Side-chain replacements in an antibody Fv modelled against PTS sugar transporter subunit IIA

The target is PTS sugar transporter subunit IIA from Alcaligenaceae.

Target sequence: MVRVVLVMHQPLGSAFAHCAGHVLGCEPDIVLMDITPADSPEDKVIQLQAILAEAPATLVLTDIFGATPFNIARKAVEATQAQGARAELVTGTNLCMIIKALTGPRDNLQELVELVRASGAKGIVSACCTT

Starting Fv, numbered sequentially along each chain (H: marks heavy-chain residues and L: light-chain residues; target residues have no prefix): VH: EVKLEESGGGLVQPGGSMKLSCAASGFTFKYNEMDWVRQSPEKGLEWVAEIDDVVFGYAIHYAESVKGRFTVSRDDSKSSVYLQMNSLRAEDTGIYYCSGAYNFYWGQGTLVTVSA VL: QVVLTQSPGIMSASPGEKVTITCSASSSLDSVYWFQQKPGTSPKLWIYSTSRLASGVPARFRGSGSGTSYSLTISRMEAEDAATYYCQQHSTYPITFGGGTKLEIK

This is the structural model for those sequences.
């Protein structure tokens, strides 16, 4: 089963998990790593690698592309892939993506990644009024 | 293993009605959109209708060719999606597939023949 | 609506030949999906997100493209690759498919 990990600016990962639990009506199966300015990026990379090593496959979701949480996640995912383990990283996370990650095909990481990306894009709509 | 099974097809006269059903298993039905796609020799694959999941408010979309005549619905408690087809025309003849999860999953199809 | 035009409509290839099937879109897309269908069976997802192979798809298949131009390539045709291939977009409603390319083995 694909493990879902959120690596984001504090408190965003925790807030997303809370909201996902509300939508799903149960405790979401999510591992959280909220990142603060006080955190050592190198220590967080090591901690995240350990988390990724505990599962046969992991999907890591981050907020801003190119920000510190993304760079921590990218380094840990790349190191995990170099060891032959399955891990993927998707950025720009919204709640639709998290719900799909938890409810999608948890036995095929590559298919889950595409469905998560598609669900996220579907949730972004320029709606409503022209003034 | 994901499984989609369509039923309810058959022969019907022009102007008639028919309801298709699709029973799903092997994935979290409640949190996935479902589609109906039909196929005929003349038109190949043609998307017919989609009903989204609870996250997207069960939003519904139709192909222009069926709008006003077909109604898609779902019952999450039965993991089932339905297509009510009214005012059927000869051009509605084809194999109707149930599909889901952005067309990652497909059923085997059910034949609908609209003929006098 | 987005029109997908596949070319060629029908083609034959000998075993070992390189095969290229194209899909042209009437407006720019983020990606396309490809489906394989053999007679008497339902379509199967073959390539998703333009270039990613679905589970069980042989490595001789490749998807590529961007914008309005997409292709499916078989590096070395095999008999089992004879089928009809459809491209699809679902980035905008209505969801649309290409007209299909029937690939036959010589």
């Amino acid at each position: 089963m694909v493990r879902v990990v959120l690596v984001m600016h504090q408190p965003l990962g925790s807030a997303f998990a809370h909201c996902a639990g509300h939508v799903l009506g149960c405790e979401p199966d999510i591992v959280l790593m909220d990142i603060t300015p006080a955190d050592s990026p190198e220590d967080k990379v090591i901690q995240l690698q350990a988390i990724l090593a505990e599962a046969p496959a992991t999907l890591v979701l981050t907020d801003i592309f190119g920000a510190t949480p993304f760079n921590i996640a990218r380094k840990a995912v790349e190191a995990t892939q170099a060891q032959g383990a399955r891990a993927e990283l998707v950025t720009g996370t919204n709640l639709c993506m998290i719900i799909k990650a938890l409810t999608g095909p948890r036995d095929n990481l590559q298919e889950l990644v595409e469905l998560v990306r598609a669900s996220g894009a579907k949730g972004i709509v320029s709606a409503c009024c022209t003034t | 293993e994901v499984k989609l099974e369509e039923s309810g097809g058959g022969l019907v006269q022009p102007g008639g009605s028919m309801k298709l059903s699709c029973a799903a298993s092997g994935f979290t039905f409640k949190y996935n959109e479902m589609d109906w796609v039909r196929q005929s020799p003349e038109k190949g694959l043609e998307w017919v209708a989609e009903i989204d999941d609870v996250v997207f408010g069960y939003a519904i979309h139709y192909a222009e060719s069926v709008k006003g005549r077909f109604t898609v619905s779902r019952d999450d408690s039965k993991s089932s999606v339905y297509l009510q087809m009214n005012s059927l025309r000869a051009e509605d003849t084809g194999i109707y597939y149930c599909s889901g999860a952005y067309n990652f999953y497909w059923g085997q199809g059910t034949l609908v023949t609209v003929s006098a | 609506q987005v029109v997908l035009t596949q070319s060629p409509g029908i083609m034959s290839a000998s075993p070992g030949e390189k095969v290229t099937i194209t899909c042209s879109a009437s407006s720019s897309l983020d990606s396309v999906y490809w489906f394989q269908q053999k007679p008497g069976t339902s379509p199967k997802l073959w390539i998703y997100s333009t270039s990613r192979l679905a589970s069980g798809v042989p490595a001789r298949f490749r998807g590529s493209g961007s914008g309005t131009s997409y292709s499916l390539t078989i590096s070395r045709m095999e008999a089992e690759d004879a089928a009809t291939y459809y491209c699809q977009q679902h980035s905008t409603y209505p969801i649309t498919f290409g007209g299909g390319t029937k690939l036959e083995i010589k």

All structures and effects described here are computed predictions, and none has been measured in the laboratory.

Round 1 combines H:p.Thr28Ser, H:p.Asp52Glu and H:p.Phe56Gln and leaves predicted binding essentially unchanged. In CDR-H1, H:Ser28 still touches Thr103 but lacks the hydrogen bond to its backbone. In CDR-H2, H:Glu52 preserves the salt bridge to Lys122. H:Phe56 lies against Cys96, Lys122 and Gly123, whereas glutamine leaves Cys96 and hydrogen-bonds to Ser119 and the Gly123 backbone. Gains and losses may cancel, and the starting design remains the current lead.

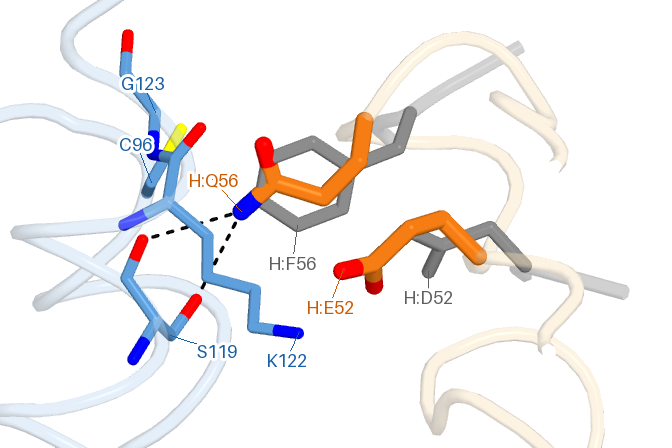
H:p.Phe56Gln and H:p.Asp52Glu beside Cys96, Ser119, Lys122 and Gly123, with old side chains in gray, new ones in orange and target residues in blue. Throughout, dashed lines are the polar contacts of just the one model drawn; the text counts only contacts that most of the models share.

In round 2, H:p.Tyr102Arg is predicted to strengthen binding. Like the tyrosine, this CDR-H3 arginine rests against Leu115 and Ala118, but it also forms a salt bridge with Glu114. Its long aliphatic stem and charged tip probably suit a helix face where nonpolar and acidic residues adjoin, despite the like charge of nearby Arg117. The variant becomes the current lead.

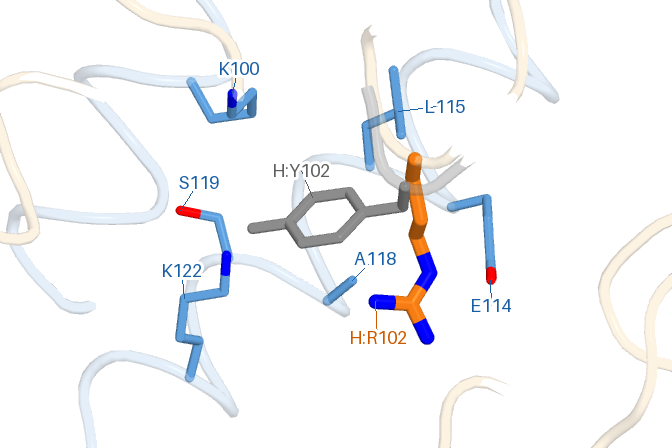
H:p.Tyr102Arg with Glu114, Leu115 and Ala118 among the surrounding target residues.

Round 3 introduces H:p.Phe56Met, which the calculation treats as neutral. Methionine covers Cys96, Lys122 and Gly123 as phenylalanine does, and also reaches Ser119. A flexible nonpolar chain apparently serves as well as a ring here. The current lead is unchanged.

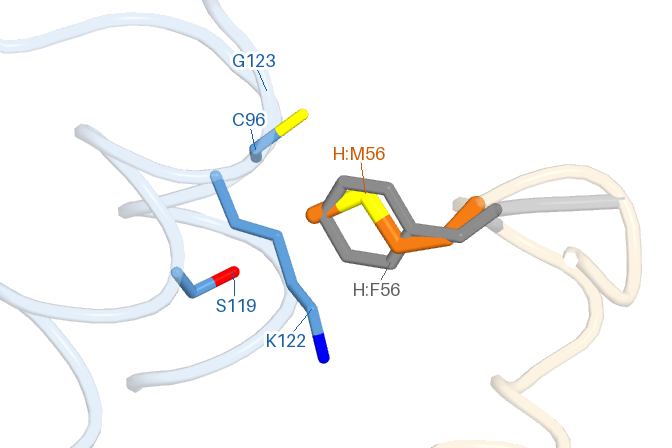
H:p.Phe56Met next to Cys96, Ser119, Lys122 and Gly123.

The round 4 set, H:p.Tyr31Asp, H:p.Phe104Ser and L:p.Tyr33Ser, is strongly disfavored by the calculation. In the current lead, H:Tyr31 contacts Leu24, Ile99 and Thr103, H:Phe104 lies along Glu111, Glu114 and Leu115, and L:Tyr33 hydrogen-bonds to Glu114. The variant cannot be placed reliably on the target and is dropped. Exchanging these rings for small polar groups probably removes too much buried surface, although the individual effects cannot be separated.

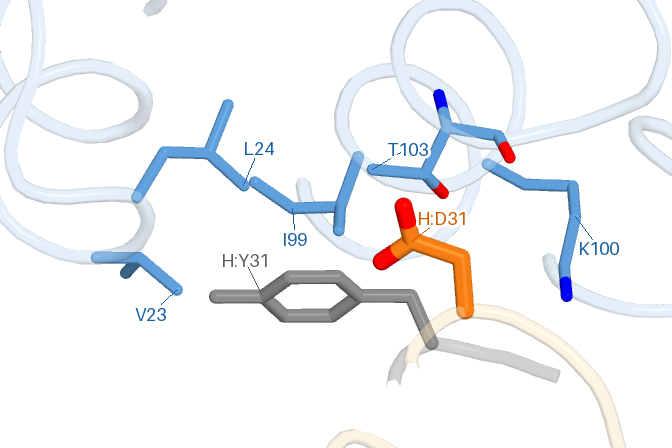
H:p.Tyr31Asp laid onto the earlier design's pose, near Leu24, Ile99, Lys100 and Thr103.

Round 5 pairs H:p.Asn32Gly with H:p.Phe104Trp and is computed to be unfavorable. Glycine cannot supply the hydrogen bond from H:Asn32 to Lys100. Tryptophan gains a hydrogen bond to Glu111 but leaves Leu115, and the salt bridge from H:Arg102 to Glu114 disappears. The larger ring may disturb CDR-H3, though either replacement could be responsible. Neither is kept.

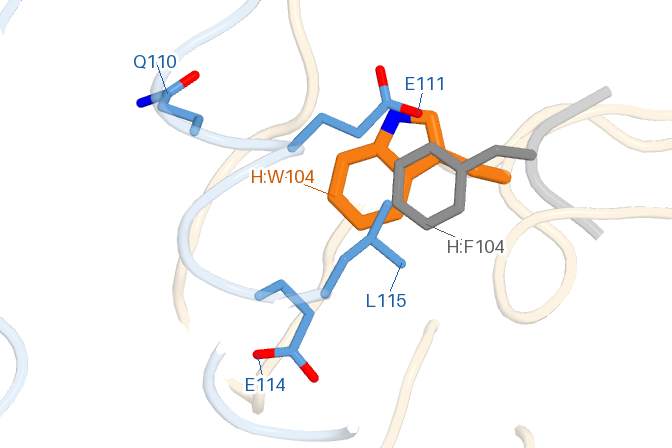
H:p.Phe104Trp among Gln110, Glu111, Glu114 and Leu115.

With H:p.Asp53Lys in round 6, binding is predicted to weaken sharply. The CDR-H2 aspartate only grazes Lys100, yet the lysine variant yields no dependable model of the complex. A positive charge placed near Lys100 is plausibly repelled, so charge can matter even where direct contact is slight. The aspartate stays.

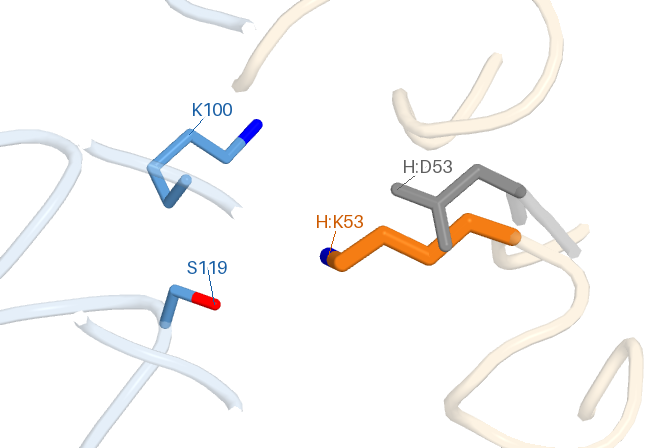
H:p.Asp53Lys in relation to Lys100 and Ser119.

Round 7 applies H:p.Asn32Pro, H:p.Phe56Trp and L:p.Tyr33Gln, a combination computed to be highly unfavorable. Tryptophan keeps the contacts of H:Phe56, but H:Pro32 and L:Gln33 lose the hydrogen bonds to Lys100 and Glu114, respectively. Neighboring H:Tyr31 also gives up Leu24 and its backbone hydrogen bond to Lys100, which suggests that proline distorts CDR-H1. The set is discarded, with no single cause isolated.

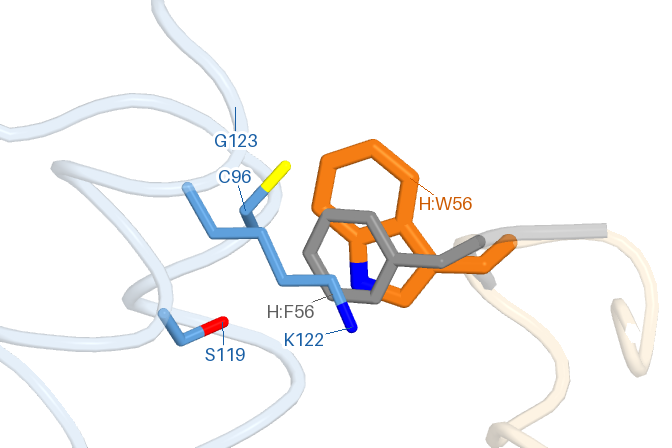
H:p.Phe56Trp facing Cys96, Ser119, Lys122 and Gly123.

In round 8, H:p.Tyr31Phe and H:p.Asp52Trp together make little difference to predicted binding. H:Phe31 reproduces the tyrosine's contacts, so the hydroxyl appears dispensable. H:Trp52 gives up the salt bridge to Lys122 but still lies against that residue, while H:Asn32 gains a hydrogen bond to the Thr103 backbone. These changes may offset each other, and the current lead stands.

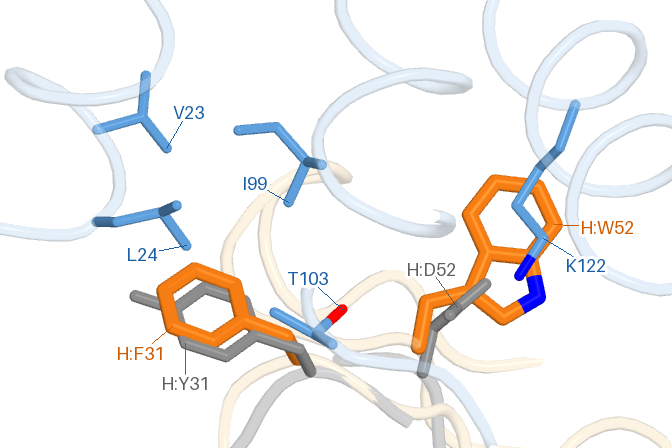
H:p.Tyr31Phe and H:p.Asp52Trp with Leu24, Ile99, Thr103 and Lys122.

The calculation heavily disfavors round 9, H:p.Phe56Asp with L:p.Tyr33His. No trustworthy binding arrangement emerges, so the new contacts are unknown. A short carboxylate is probably a poor cover for Cys96 and Gly123, and histidine may not reach Glu114 as the CDR-L1 tyrosine does. Both replacements are dropped.

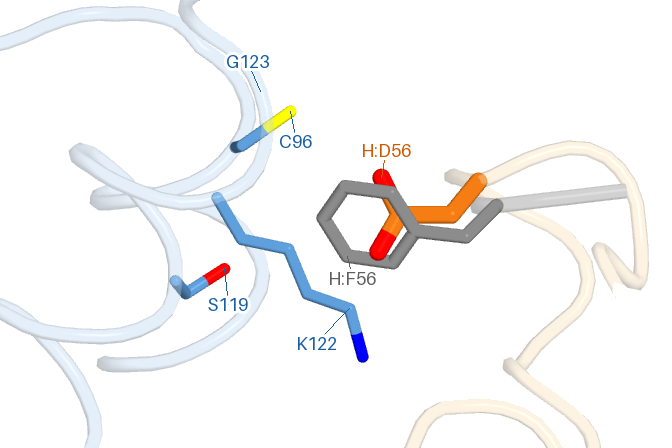
H:p.Phe56Asp with Cys96, Ser119, Lys122 and Gly123.

Round 10 brings together H:p.Thr28Asp, H:p.Tyr31Phe and L:p.Asp30Ser and is favored by the calculation. H:Asp28 stays against Thr103 without the threonine's hydrogen bond, H:Phe31 retains the contacts of the tyrosine, and L:30 has no lasting target contact in either form. Elsewhere, H:Asn32 bonds to the Thr103 backbone and H:Val55 meets Ile99. The contacts do not clearly explain the gain or assign it to one replacement. All three enter the current lead.

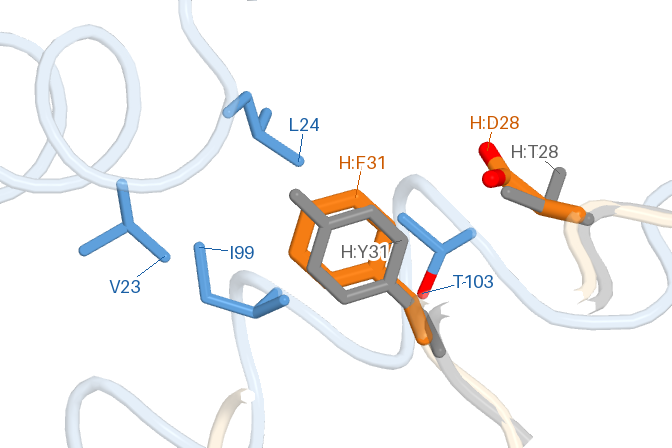
H:p.Tyr31Phe and H:p.Thr28Asp beside Val23, Leu24, Ile99 and Thr103.

For round 11, H:p.Phe31Trp with H:p.Arg102Tyr, the prediction is weaker binding. Tryptophan extends to Val23, but H:Asp28 and H:Asn32 lose their contacts with Thr103, and H:Asp53 loses a salt bridge to Lys100. Restoring tyrosine at H:102 removes the salt bridge to Glu114. That reversal of round 2 probably contributes, and the effect of tryptophan alone is unresolved. The pair is not adopted.

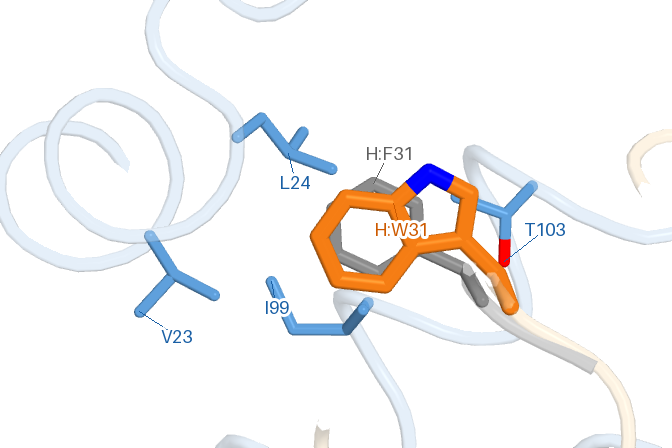
H:p.Phe31Trp against Val23, Leu24, Ile99 and Thr103.

Round 12 makes the framework replacement L:p.Tyr48Pro, with no appreciable computed effect. The tyrosine lies across Gln110, Glu111 and Glu114 and hydrogen-bonds to the Glu111 backbone, whereas proline makes only glancing contact. New contacts from H:Phe104 and H:Tyr105 to Pro105, and from L:Ser49 to Glu114, may compensate. The current lead keeps its tyrosine.

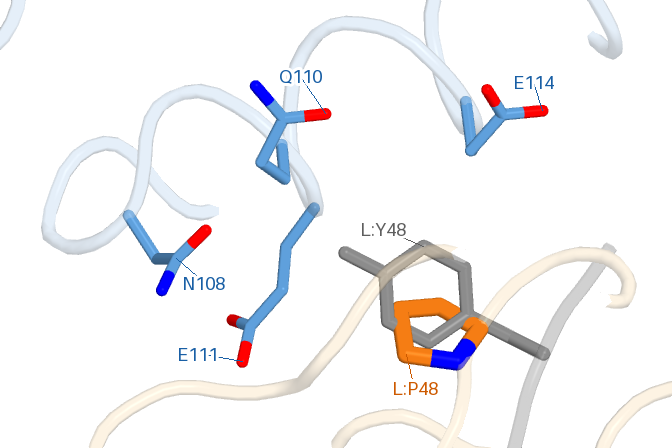
L:p.Tyr48Pro near Asn108, Gln110, Glu111 and Glu114.

H:p.Phe56Glu, in round 13, is predicted to weaken binding. Phenylalanine covers Cys96, Ser119, Lys122 and Gly123, but glutamate merely brushes Cys96 and Lys122 and forms no salt bridge. Since methionine is tolerated, as is glutamine within the round 1 combination, the site seems to accept varied neutral side chains more readily than a carboxylate, which is costly to bury. Phenylalanine is retained.

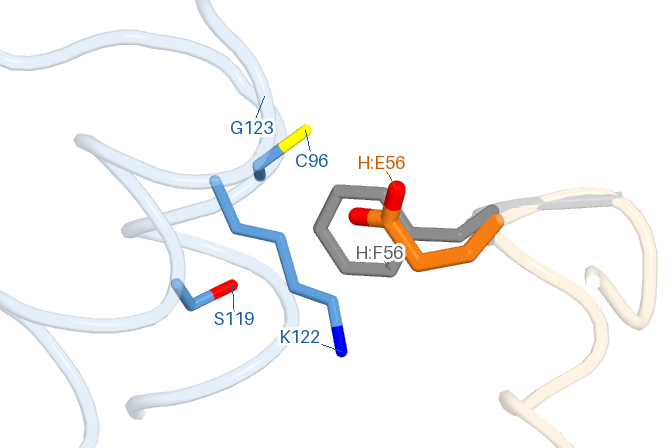
H:p.Phe56Glu alongside Cys96, Ser119, Lys122 and Gly123.

Round 14 combines H:p.Ala101Pro and L:p.Ile95Leu and is computed to be favorable. The CDR-H3 alanine hardly reaches Leu115, while proline fits against both Leu115 and the target's loop residue Pro105. H:Val2 and H:Phe27 also meet Pro105, and H:Asp28 forms a backbone-to-backbone hydrogen bond with Thr103. L:95, in CDR-L3, stays off the target. Added nonpolar contact around the proline is the likelier explanation, although it is not tested alone. Both replacements join the current lead.

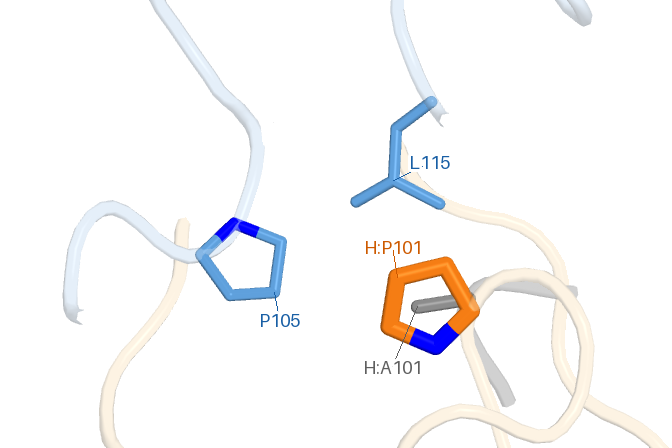
H:p.Ala101Pro with Pro105 and Leu115.

In round 15, H:p.Glu33Asp with L:p.Arg52Ile is neither favored nor disfavored by the calculation. The shorter aspartate loses the salt bridge to Lys100, and the CDR-L2 isoleucine cannot reproduce the arginine's hydrogen bond to Gln110. H:Tyr105 takes over from L:Ser55 in bonding to Glu111. Neither the salt bridge nor the Gln110 bond appears essential, and the current lead is unchanged.

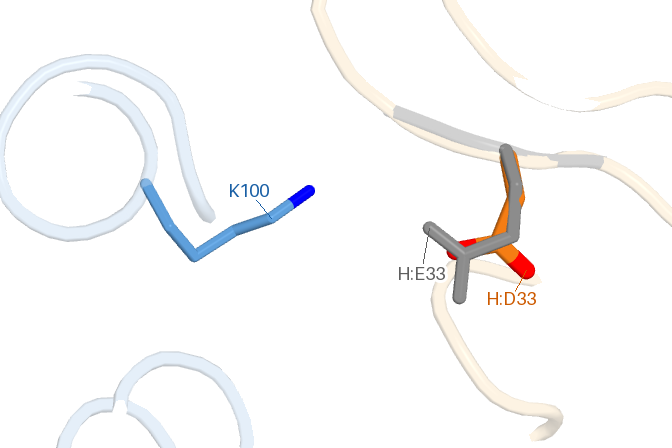
H:p.Glu33Asp near Lys100.

Round 16 tests L:p.Arg52Ile alone, and predicted binding holds about level. The bond to Gln110 is again lost, with the same exchange of partners at Glu111. This supports a minor role for the arginine and implies that the aspartate in round 15 also has little net effect. The replacement is not carried forward.

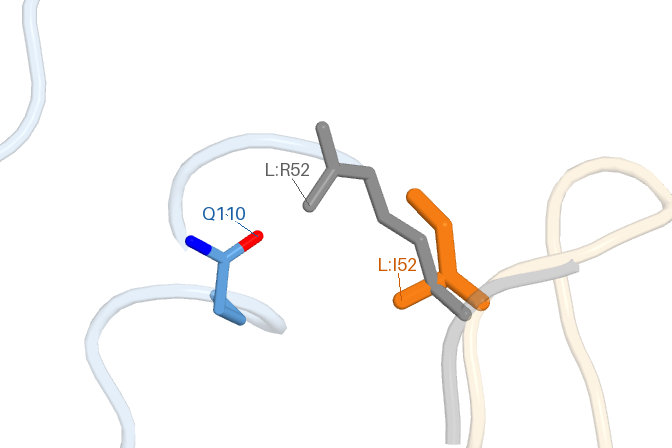
L:p.Arg52Ile near Gln110.

In round 17, H:p.Phe31Met is disfavored by the calculation. Methionine keeps Leu24, Thr103 and the backbone hydrogen bond to Lys100, but loses Ile99. The backbone bond between H:Asp28 and Thr103 also disappears, and H:Arg102 sits close to the like-charged Arg117. Unlike H:56, this position seems to need the breadth of an aromatic ring. The current lead keeps phenylalanine.

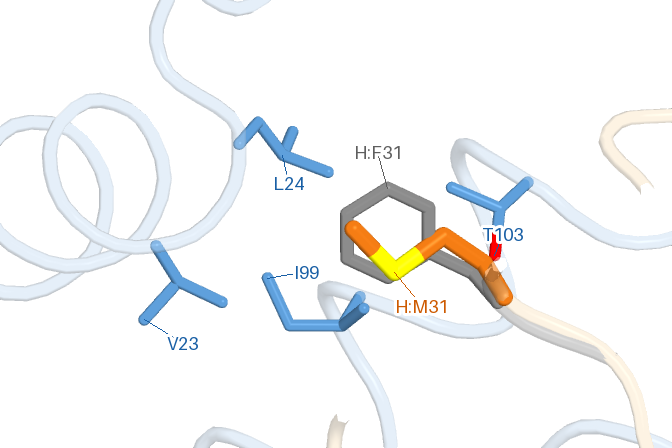
H:p.Phe31Met with Val23, Leu24, Ile99 and Thr103.

The best design overall is the round 14 lead, which carries H:p.Thr28Asp, H:p.Tyr31Phe, H:p.Ala101Pro, H:p.Tyr102Arg, L:p.Asp30Ser and L:p.Ile95Leu. It is predicted to bind far more strongly than the starting Fv, and its interface is modelled with confidence.

Final Fv: VH: EVKLEESGGGLVQPGGSMKLSCAASGFDFKFNEMDWVRQSPEKGLEWVAEIDDVVFGYAIHYAESVKGRFTVSRDDSKSSVYLQMNSLRAEDTGIYYCSGPRNFYWGQGTLVTVSA VL: QVVLTQSPGIMSASPGEKVTITCSASSSLSSVYWFQQKPGTSPKLWIYSTSRLASGVPARFRGSGSGTSYSLTISRMEAEDAATYYCQQHSTYPLTFGGGTKLEIK

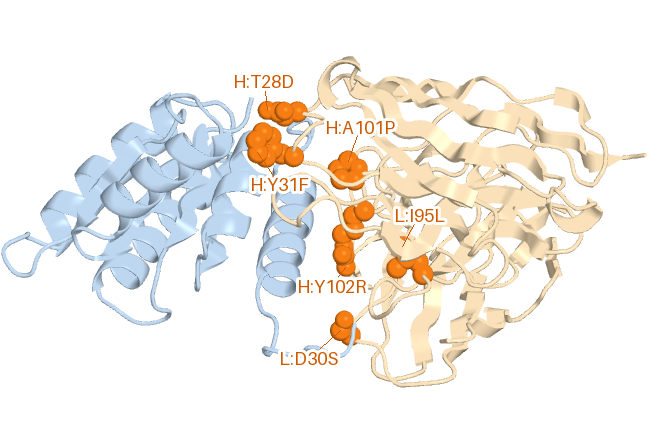
The whole final complex, with the target in pale blue, the binder in pale orange and side chains that differ from the start as orange spheres.

Against this target, the predictions favor phenylalanine or tyrosine at H:31 to span Leu24, Ile99 and Thr103, and a sizeable neutral side chain at H:56 over Cys96, Lys122 and Gly123. In CDR-H3, they favor arginine at H:102, pairing with Glu114 while covering Leu115 and Ala118, and probably proline at H:101 against Pro105 and Leu115. H:Asn32, H:Phe104 and L:Tyr33 appear worth keeping for their contacts with Lys100, Leu115 and Glu114, although they are only changed in combinations. Acidic residues at H:33, H:52 and H:53 complement Lys100 and Lys122, but the H:33 and H:52 salt bridges seem expendable, and L:48 and L:52 tolerate change. The calculations argue against a positive charge at H:53, a carboxylate at H:56, methionine at H:31, and exchanging several interface rings for small polar residues at once.